# Mutating a nanobody against a U2A'/phosphoprotein 32 family A C-terminal domain-containing protein

The target was a U2A'/phosphoprotein 32 family A C-terminal domain-containing protein from Euteleostomi.

Target sequence (possibly a single domain): MCVKIRCRELNVNKNYFTSFKQLPKLPQIQHLSLAENNIMTLSGISDLRHTPLESLILKRNPCEFQESYRQHVFSSLPNLKILDGIPKLPEDCSPPDPSFLPRMCTVL

Starting nanobody, numbered sequentially along the chain: QLQLVESGGGLVQAGGSLRLSCTASGSADQMGWFRQGPGKEREFVAVISLSSGRTYYVDSVKGRFTISRDNAKNTLYLQMNSLKSEDTAVYYCAAALSLSSSYIYWGKGTRVTVSS

A model of the two together, with the target as the first chain:
Amino acid sequence: MCVKIRCRELNVNKNYFTSFKQLPKLPQIQHLSLAENNIMTLSGISDLRHTPLESLILKRNPCEFQESYRQHVFSSLPNLKILDGIPKLPEDCSPPDPSFLPRMCTVL
Amino acid sequence: QLQLVESGGGLVQAGGSLRLSCTASGSADQMGWFRQGPGKEREFVAVISLSSGRTYYVDSVKGRFTISRDNAKNTLYLQMNSLKSEDTAVYYCAAALSLSSSYIYWGKGTRVTVSS
């Protein structure tokens, strides 16, 4: 596990993390991989909102297979560019609940 | 507050089957099963997407376990076939109101013991 303030890339695949709250502080993180963990909800993910995080891998976690997964991640991390190797798409900007009116989502 | 009640655990011979049930006191968007074996970390077992019915399983149980849900009763099932001693664990039902929830609701667990 990397706990350094200057850590820009971290791969903690194949562990037993259940939430983002278990991560060390990563103020400079750019590329984070948590594939094959036990993450069911996105609890704690907003702590990454103020980091330079560009790419996140969460595939093969329970959360991946839930309804509106990509929309929830991009709603929680509006500056994220790539999820699971796939860049943000227009449909990822839709609200996770279809009954919500769209608020703000810009595909750039 | 969401309450989850598991049942159906017990002692079973290797190669046998058990069906676990989990009844929720209210609606949840996400439900799944975790387990904790003796001296081990709690690990993911299976999850079902409540709207699509899509399922996902940890590799060690694929082909042997089936997760399903009765939508009308807020009841989650785990059919466990071809049980192995390595499946011995306390099985926990888990639920979250959304992917953005800060809480995962857990049942008290139901014990499964697989004897050789």
């Amino acid at each position: 596990m990397c706990v350094k303030i200057r850590c820009r890339e971290l791969n903690v695949n194949k562990n037993y993390f259940t939430s983002f709250k278990q991560l060390p502080k990563l103020p400079q993180i750019q590329h984070l991989s948590l594939a094959e963990n036990n993450i069911m909800t996105l609890s704690g993910i907003s702590d990454l909102r103020h980091t330079p995080l560009e790419s996140l891998i969460l595939k093969r976690n329970p959360c991946e297979f839930q309804e509106s997964y990509r929309q929830h991640v991009f709603s929680s991390l509006p500056n994220l560019k790539i999820l699971d190797g796939i860049p943000k798409l227009p449909e990822d900007c839709s609200p996770p609940d279809p009954s919500f009116l769209p608020r703000m989502c810009t595909v750039l | 507050q969401l309450q989850l009640v598991e049942s159906g655990g017990g002692l079973v011979q290797a190669g046998g089957s058990l069906r676990l049930s989990c009844t929720a006191s209210g609606s949840a968007d996400q439900m799944g099963w975790f387990r904790q074996g003796p001296g081990k970390e709690r690990e993911f077992v299976a999850v079902i997407s409540l709207s699509s019915g899509r399922t996902y399983y940890v590799d060690s149980v694929k082909g042997r376990f089936t997760i399903s849900r009765d939508n009308a009763k807020n009841t989650l099932y785990l059919q466990m076939n071809s049980l192995k001693s390595e499946d011995t664990a306390v099985y926990y039902c888990a639920a979250a109101l959304s992917l953005s929830s800060s809480y995962i609701y857990w049942g008290k667990g139901t014990r499964v013991t697989v004897s050789s």

Structures and binding effects here were all predicted; no binder was made or tested.

## p.Met31Asp, p.Val47Lys and p.Tyr56Phe

The predicted affinity of the nanobody variant carrying p.Met31Asp, p.Val47Lys and p.Tyr56Phe fell sharply relative to the starting design, which remained the parent sequence. The variant could not be placed reliably on the target. Binder Val47 had rested against target Pro62, and binder Met31 had grazed target Met40, so putting charges beside these nonpolar residues may have been costly.

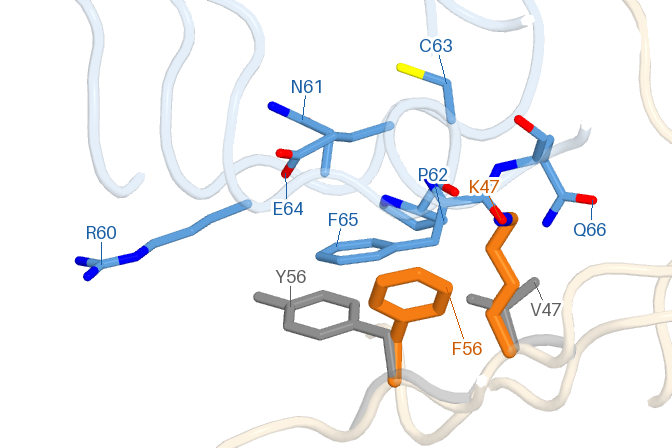
Mutations p.Tyr56Phe and p.Val47Lys overlaid on the parent's pose, with old side chains gray, new ones orange, and target residues including Arg60, Pro62 and Phe65 blue. Each close-up shows one of several predicted models, with close polar atoms joined by dashes; some don't hold up in repeat predictions, and the text doesn't count them.

## p.Gln30Asn, p.Ser49Asn and p.Leu99Ala

The outcome of p.Gln30Asn, p.Ser49Asn and p.Leu99Ala for target engagement was a large predicted loss. Binder Leu99 had made a backbone hydrogen bond with target Leu42 while nestling among target Leu42, Cys63, Gln66, Tyr69 and His72. Shortening both it and binder Gln30, which also met target Gln66, may have removed too much support, though no dependable complex emerged to show this.

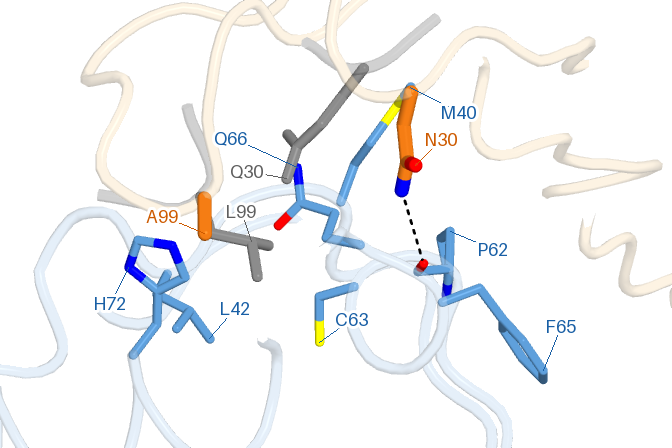
Mutations p.Leu99Ala and p.Gln30Asn with target Leu42, Gln66 and His72.

## p.Leu50Ser and p.Ser51Lys

Due to p.Leu50Ser and p.Ser51Lys, the modelled interaction was reinforced, and both entered the parent sequence. Binder Ser51 had hydrogen-bonded to target Glu67; lysine lay against that residue instead, plausibly helped by their opposite charges. Binder position 50 had no consistent contact before or after, but the two mutations were not separated.

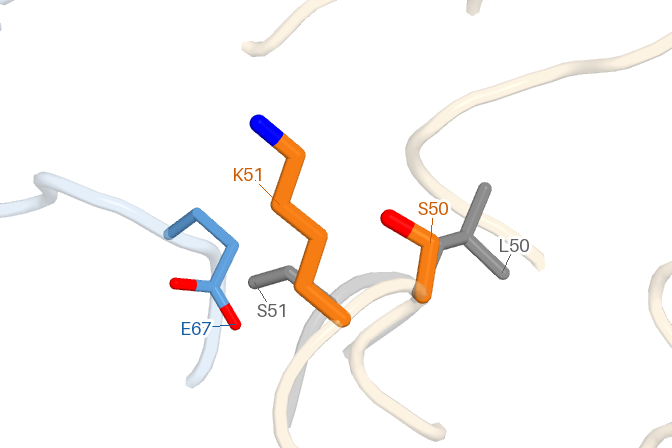
Mutations p.Ser51Lys and p.Leu50Ser with target Glu67.

## p.Gln30Leu, p.Lys51Ser and p.Ser98Asp

Predicted affinity decreased with p.Gln30Leu, p.Lys51Ser and p.Ser98Asp. Binder Leu30 added contact with target Met40, but restoring serine at position 51 nearly abandoned target Glu67, and binder Asp98 only brushed target Thr41. Losing the lysine may have outweighed the new hydrophobic contact.

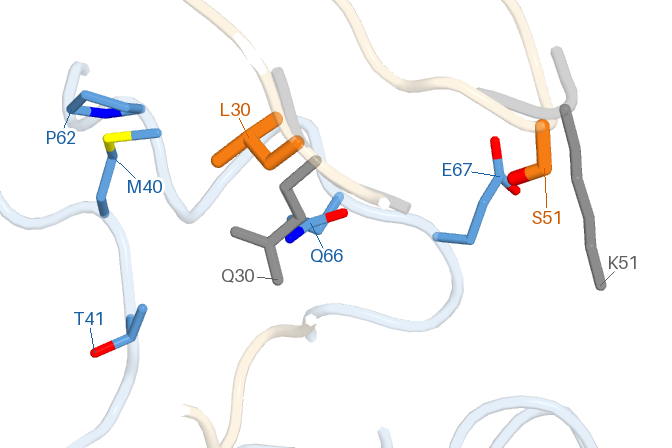
Mutations p.Gln30Leu and p.Lys51Ser with target Met40, Gln66 and Glu67.

## p.Arg54Lys, p.Tyr56Arg and p.Ser101Arg

The result of p.Arg54Lys, p.Tyr56Arg and p.Ser101Arg was a large loss in computed engagement, with no credible binding geometry. In the parent, binder Tyr56 lay against target Arg60 and Phe65, and binder Ser101 had a backbone hydrogen bond with target Thr41. Replacing the ring with a positive charge beside target Arg60 was one plausible cause.

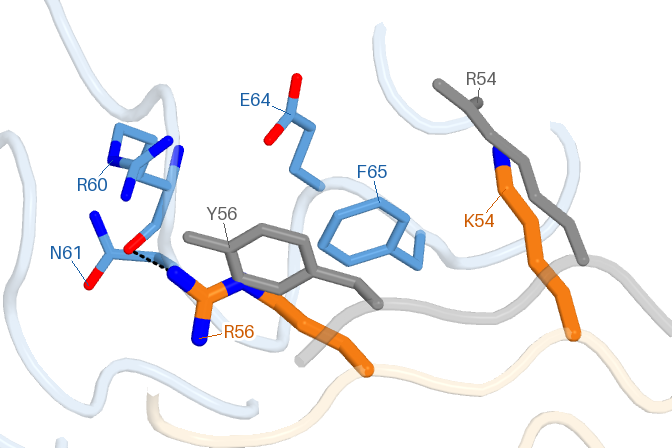
Mutations p.Tyr56Arg and p.Arg54Lys with target Arg60, Glu64 and Phe65.

## p.Ser52His, p.Tyr56Trp and p.Ser102Tyr

With p.Ser52His, p.Tyr56Trp and p.Ser102Tyr, the predicted interaction was undermined. Binder Trp56 extended onto target Asn61 and Pro62, and binder Tyr102 gained hydrogen bonds with target Lys21 and Ser43. However, binder His52 kept only the backbone part of serine's hydrogen bonding to target Glu67. That loss, or the added bulk, may have offset the gains.

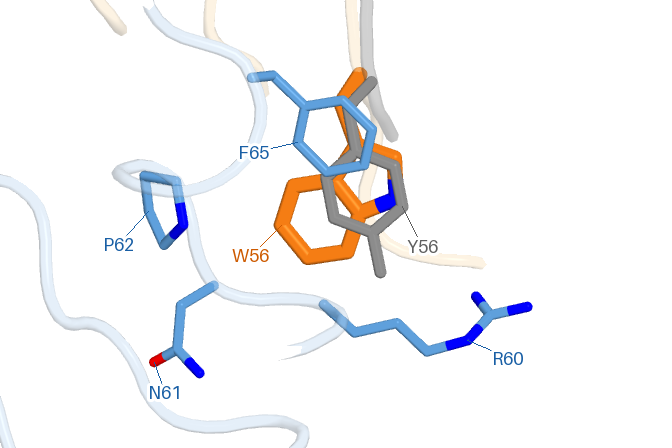
Mutation p.Tyr56Trp with target Arg60, Asn61, Pro62 and Phe65.

## p.Lys51Ser and p.Leu99Ala

The p.Lys51Ser and p.Leu99Ala variant's expected affinity dropped steeply, and its placement became uncertain. It removed both the lysine beside target Glu67 and the leucine beside target Leu42 and His72, probably weakening two parts of the interface without compensation.

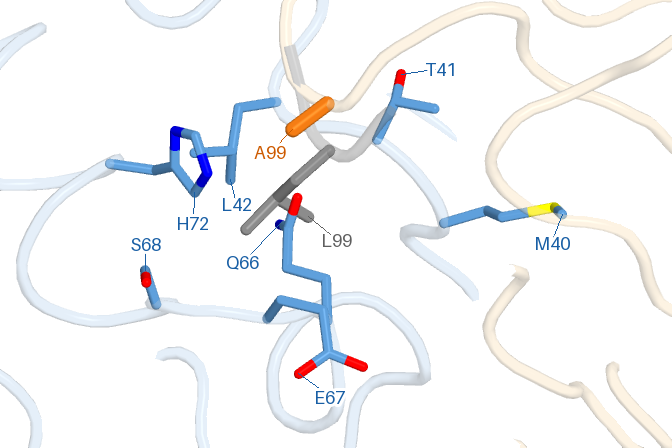
Mutation p.Leu99Ala with target Leu42, Gln66 and His72.

## p.Leu99Asn, p.Ser101Thr and p.Ser102Asn

For modelled engagement, the outcome of p.Leu99Asn, p.Ser101Thr and p.Ser102Asn was a heavy loss. No trustworthy complex was obtained. Polar asparagine may have suited the leucine's partly hydrophobic site poorly, while the neighbouring mutations could have disturbed the binder loop running along target Thr41 to Ser43.

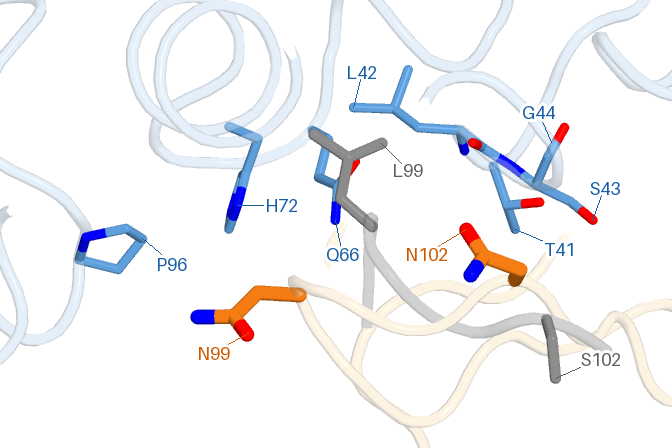
Mutations p.Leu99Asn and p.Ser102Asn with target Thr41, Leu42 and Ser43.

## p.Gln30Tyr, p.Ser52Asn and p.Ser100Trp

Owing to p.Gln30Tyr, p.Ser52Asn and p.Ser100Trp, the computed interaction was weakened. Binder Tyr30 hydrogen-bonded to target Gln66, and binder Trp100 reached target Leu42, His72 and Ser76. Meanwhile, binder position 52 lost its backbone hydrogen bond with target Glu67, and binder Leu99 lost contact with target Cys63, suggesting that the new contacts came at the expense of the existing fit.

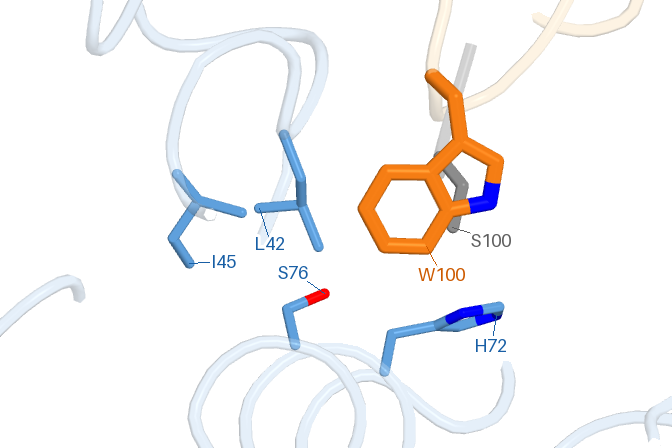
Mutation p.Ser100Trp with target Leu42, His72 and Ser76.

## p.Ser49Lys, p.Lys51Asn and p.Tyr56Gly

The variant with p.Ser49Lys, p.Lys51Asn and p.Tyr56Gly had lower predicted affinity. Binder Asn51 let go of target Glu67, and binder Lys49 did not take over, merely skimming target Gln66. Glycine left no ring to cover target Arg60 and Phe65, so lost packing was a likely explanation.

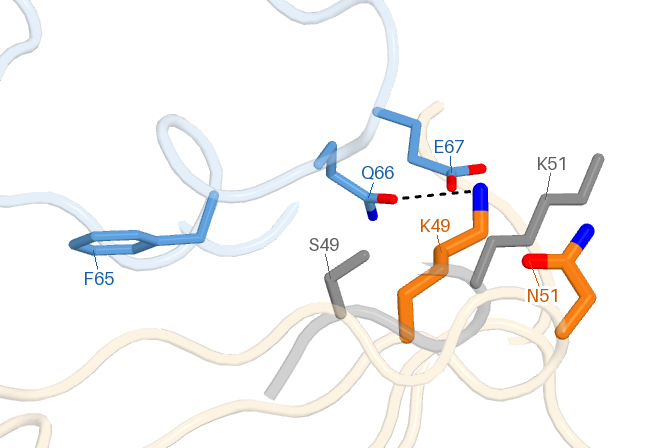
Mutations p.Ser49Lys and p.Lys51Asn with target Phe65, Gln66 and Glu67.

## p.Leu99Ala, p.Ser100Leu and p.Ser102Pro

The net effect of p.Leu99Ala, p.Ser100Leu and p.Ser102Pro on engagement was a predicted loss. Binder Ala99 preserved the backbone hydrogen bond with target Leu42 but packed only against target His72. Binder Leu100 picked up target Leu42, and binder Gln30 gained target Met40 and Pro62. Either this was insufficient compensation or, perhaps, proline constrained the loop unfavorably.

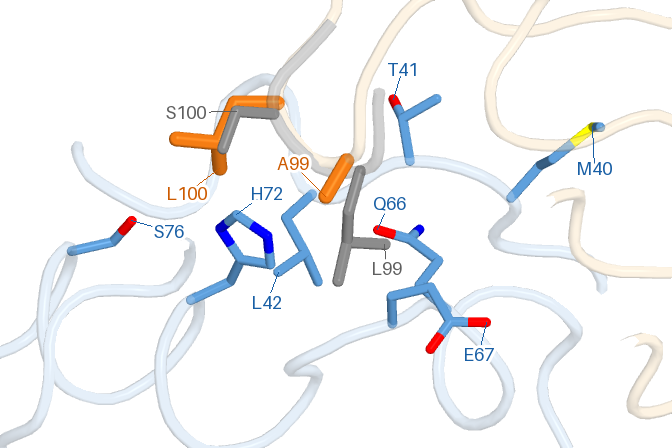
Mutations p.Leu99Ala and p.Ser100Leu with target Leu42 and His72.

## p.Tyr56Lys, p.Ala95Pro and p.Ser102Gly

Due to p.Tyr56Lys, p.Ala95Pro and p.Ser102Gly, the modelled interaction was severely undermined, leaving no reliable arrangement to inspect. A positive charge again replaced the binder's ring beside target Arg60. Proline near target Met40 and flexible glycine near target Ser43 may also have altered the binding loop's shape.

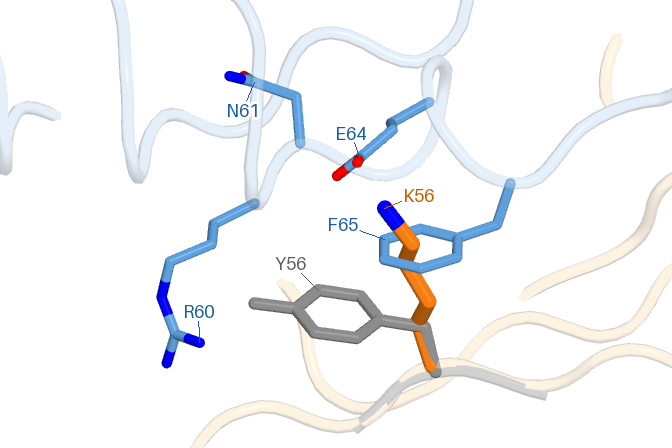
Mutation p.Tyr56Lys overlaid on the parent's pose, with target Arg60 and Phe65.

## p.Ser49Asn, p.Ser50Trp and p.Leu99Gly

Computed affinity decreased greatly for the p.Ser49Asn, p.Ser50Trp and p.Leu99Gly variant, whose binding mode was unresolved. Binder positions 49 and 50 had made little or no contact. Glycine at 99 was the more obvious suspect, since it removed the side chain and could loosen the backbone that paired with target Leu42.

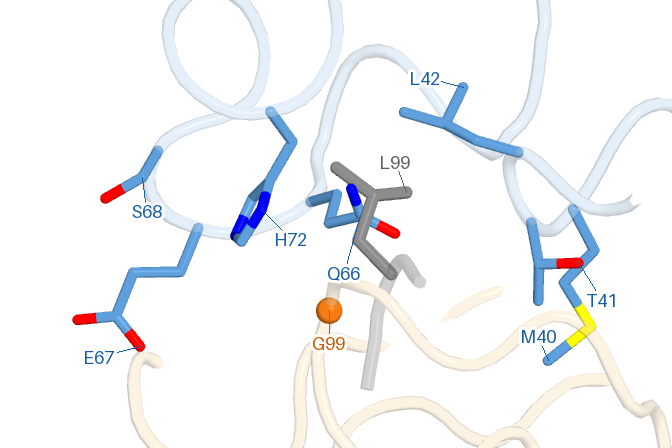
Mutation p.Leu99Gly with target Leu42, Gln66 and His72.

## p.Asp29Tyr and p.Tyr56Phe

The outcome of p.Asp29Tyr and p.Tyr56Phe was a loss of predicted engagement. Binder Tyr29 only grazed target Gln66 and Glu67, while binder Phe56 retained target Arg60 and Phe65 and added Asn61. These contacts did not explain the decline.

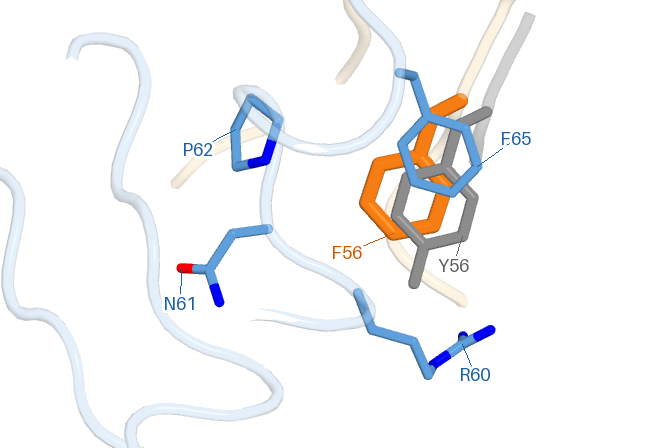
Mutation p.Tyr56Phe with target Arg60, Asn61 and Phe65.

## p.Thr55Tyr, p.Tyr56Phe and p.Ser100Leu

Through p.Thr55Tyr, p.Tyr56Phe and p.Ser100Leu, the predicted interaction was strengthened, and all three joined the parent sequence. Where serine had hardly reached the target, binder Leu100 met target Leu42, His72 and Phe100. Binder Phe56 held target Arg60 and Phe65 without needing a hydroxyl, and binder Tyr55 lightly touched that same Phe65. Extra hydrophobic burial plausibly helped, although no mutation was isolated.

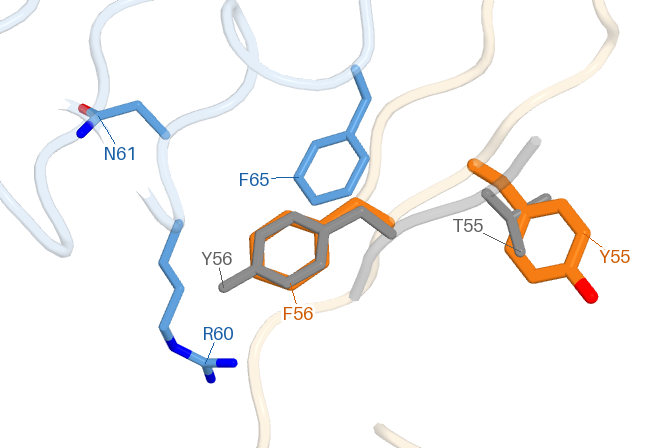
Mutations p.Tyr56Phe and p.Thr55Tyr with target Arg60 and Phe65.

## p.Ser52His, p.Phe56Trp and p.Leu99Gln

The p.Ser52His, p.Phe56Trp and p.Leu99Gln variant's predicted affinity fell far below the parent's. Binder Gln99 kept the backbone pairing with target Leu42 and hydrogen-bonded to the target Cys63 backbone, while binder His52 leaned on target Glu67. However, packing was lost between binder 99 and target Cys63 and Tyr69, binder 56 and target Arg60, and binder Leu100 and target Phe100. Those losses may have mattered more.

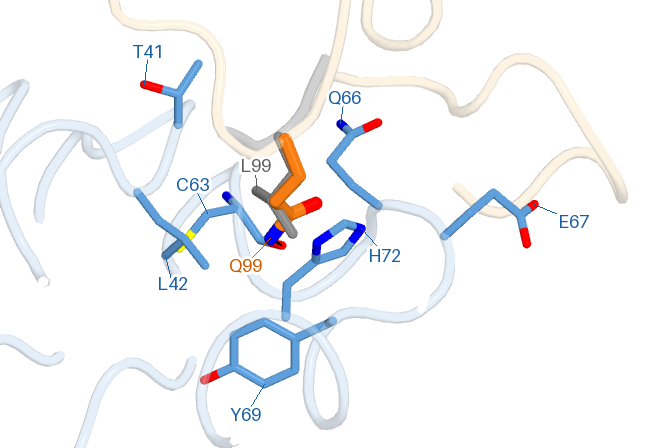
Mutation p.Leu99Gln with target Leu42, Cys63, Tyr69 and His72.

## p.Asp29Tyr, p.Gly32Ser and p.Leu99Ala

The result of p.Asp29Tyr, p.Gly32Ser and p.Leu99Ala for engagement was a predicted improvement, and all were carried forward. Binder Tyr29 now lay against target Gln66 and Glu67 and hydrogen-bonded to the latter's backbone. Binder Ala99 gave up most of leucine's packing but kept the backbone bond with target Leu42, while binder Ser32 brushed target Met40 and Pro62.

Elsewhere, binder Leu100 lost target His72, but binder Gln30 and Lys51 gained hydrogen bonds with target Met40 and Glu67, respectively. Since both the alanine and the tyrosine had appeared in losing variants, their value probably depended on the surrounding sequence.

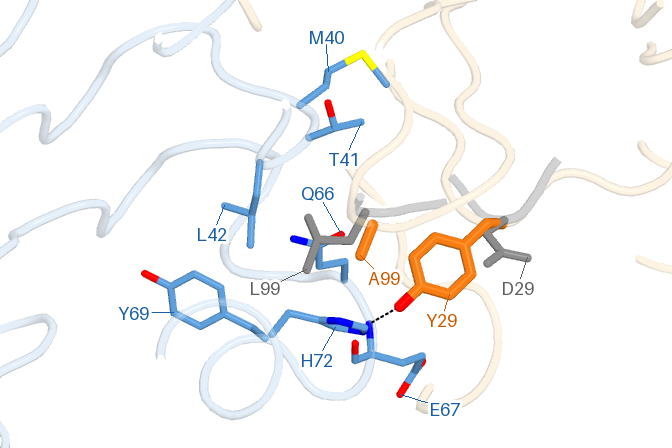
Mutations p.Leu99Ala and p.Asp29Tyr with target Leu42, Gln66, Glu67 and His72.

## p.Arg54Ile and p.Ser101Thr

Because of p.Arg54Ile and p.Ser101Thr, the computed interaction was undermined. Binder Thr101 kept the backbone hydrogen bond with target Thr41 and added packing there. Binder Ile54 scarcely reached target Phe65, on which arginine had rested, making the shorter, uncharged side chain the likelier cause.

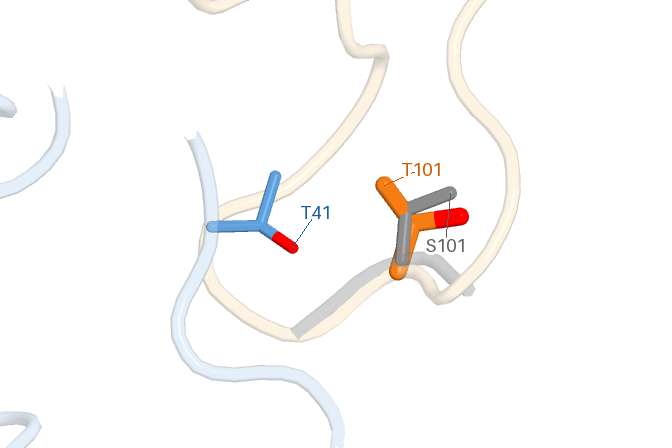
Mutation p.Ser101Thr with target Thr41, the parent overlaid on the variant's pose.

## p.Tyr29His and p.Ala99Asp

Expected affinity decreased with p.Tyr29His and p.Ala99Asp. Binder His29 still touched target Glu67 but lost the bond to its backbone and the contact with target Gln66. Binder Asp99 kept the backbone pairing and hydrogen-bonded to target His72, which may not have repaid the cost of partly burying a charge.

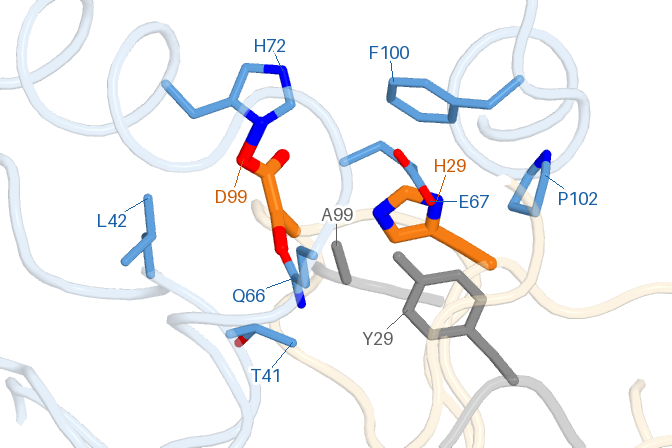
Mutations p.Ala99Asp and p.Tyr29His with target Gln66, Glu67 and His72.

## The resulting sequence and what the predictions favor

The best design combined p.Asp29Tyr, p.Gly32Ser, p.Leu50Ser, p.Ser51Lys, p.Thr55Tyr, p.Tyr56Phe, p.Leu99Ala and p.Ser100Leu. Its predicted binding was far better than the starting nanobody's, with a confidently modelled interface.

Final sequence: QLQLVESGGGLVQAGGSLRLSCTASGSAYQMSWFRQGPGKEREFVAVISSKSGRYFYVDSVKGRFTISRDNAKNTLYLQMNSLKSEDTAVYYCAAALSALSSYIYWGKGTRVTVSS

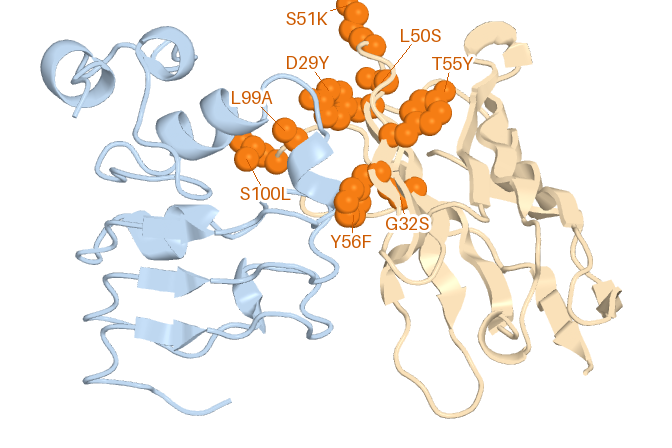
The final complex, with the target pale blue, the binder pale orange and side chains differing from the start as orange spheres.

The predictions favor nonpolar cover over target Met40 and Pro62, supplied by binder Phe34, Phe44, Val47, Ala94 and Ile104. At target Arg60 and Phe65, they favor phenylalanine or tyrosine at binder 56, supported by binder Arg54 against the target's ring and a salt bridge from binder Asp59 to its arginine. Target Glu67 is best served by binder Tyr29, Lys51 and Ser52, which combine packing with hydrogen bonds. Along target Met40 to Leu42, the preferred arrangement has hydrogen bonds from binder Gln30, Ser101 and the backbone of 99, plus a hydrophobic Leu100.

Binder 99 suits leucine, or alanine in the final sequence's context; variants with glycine, asparagine, glutamine or aspartate there all fared worse. Because mutations always came in groups, individual preferences remain inferences, but the predictions also argue against losing binder Lys51, enlarging binder Ser52, or putting a positive charge, glycine or tryptophan at binder 56.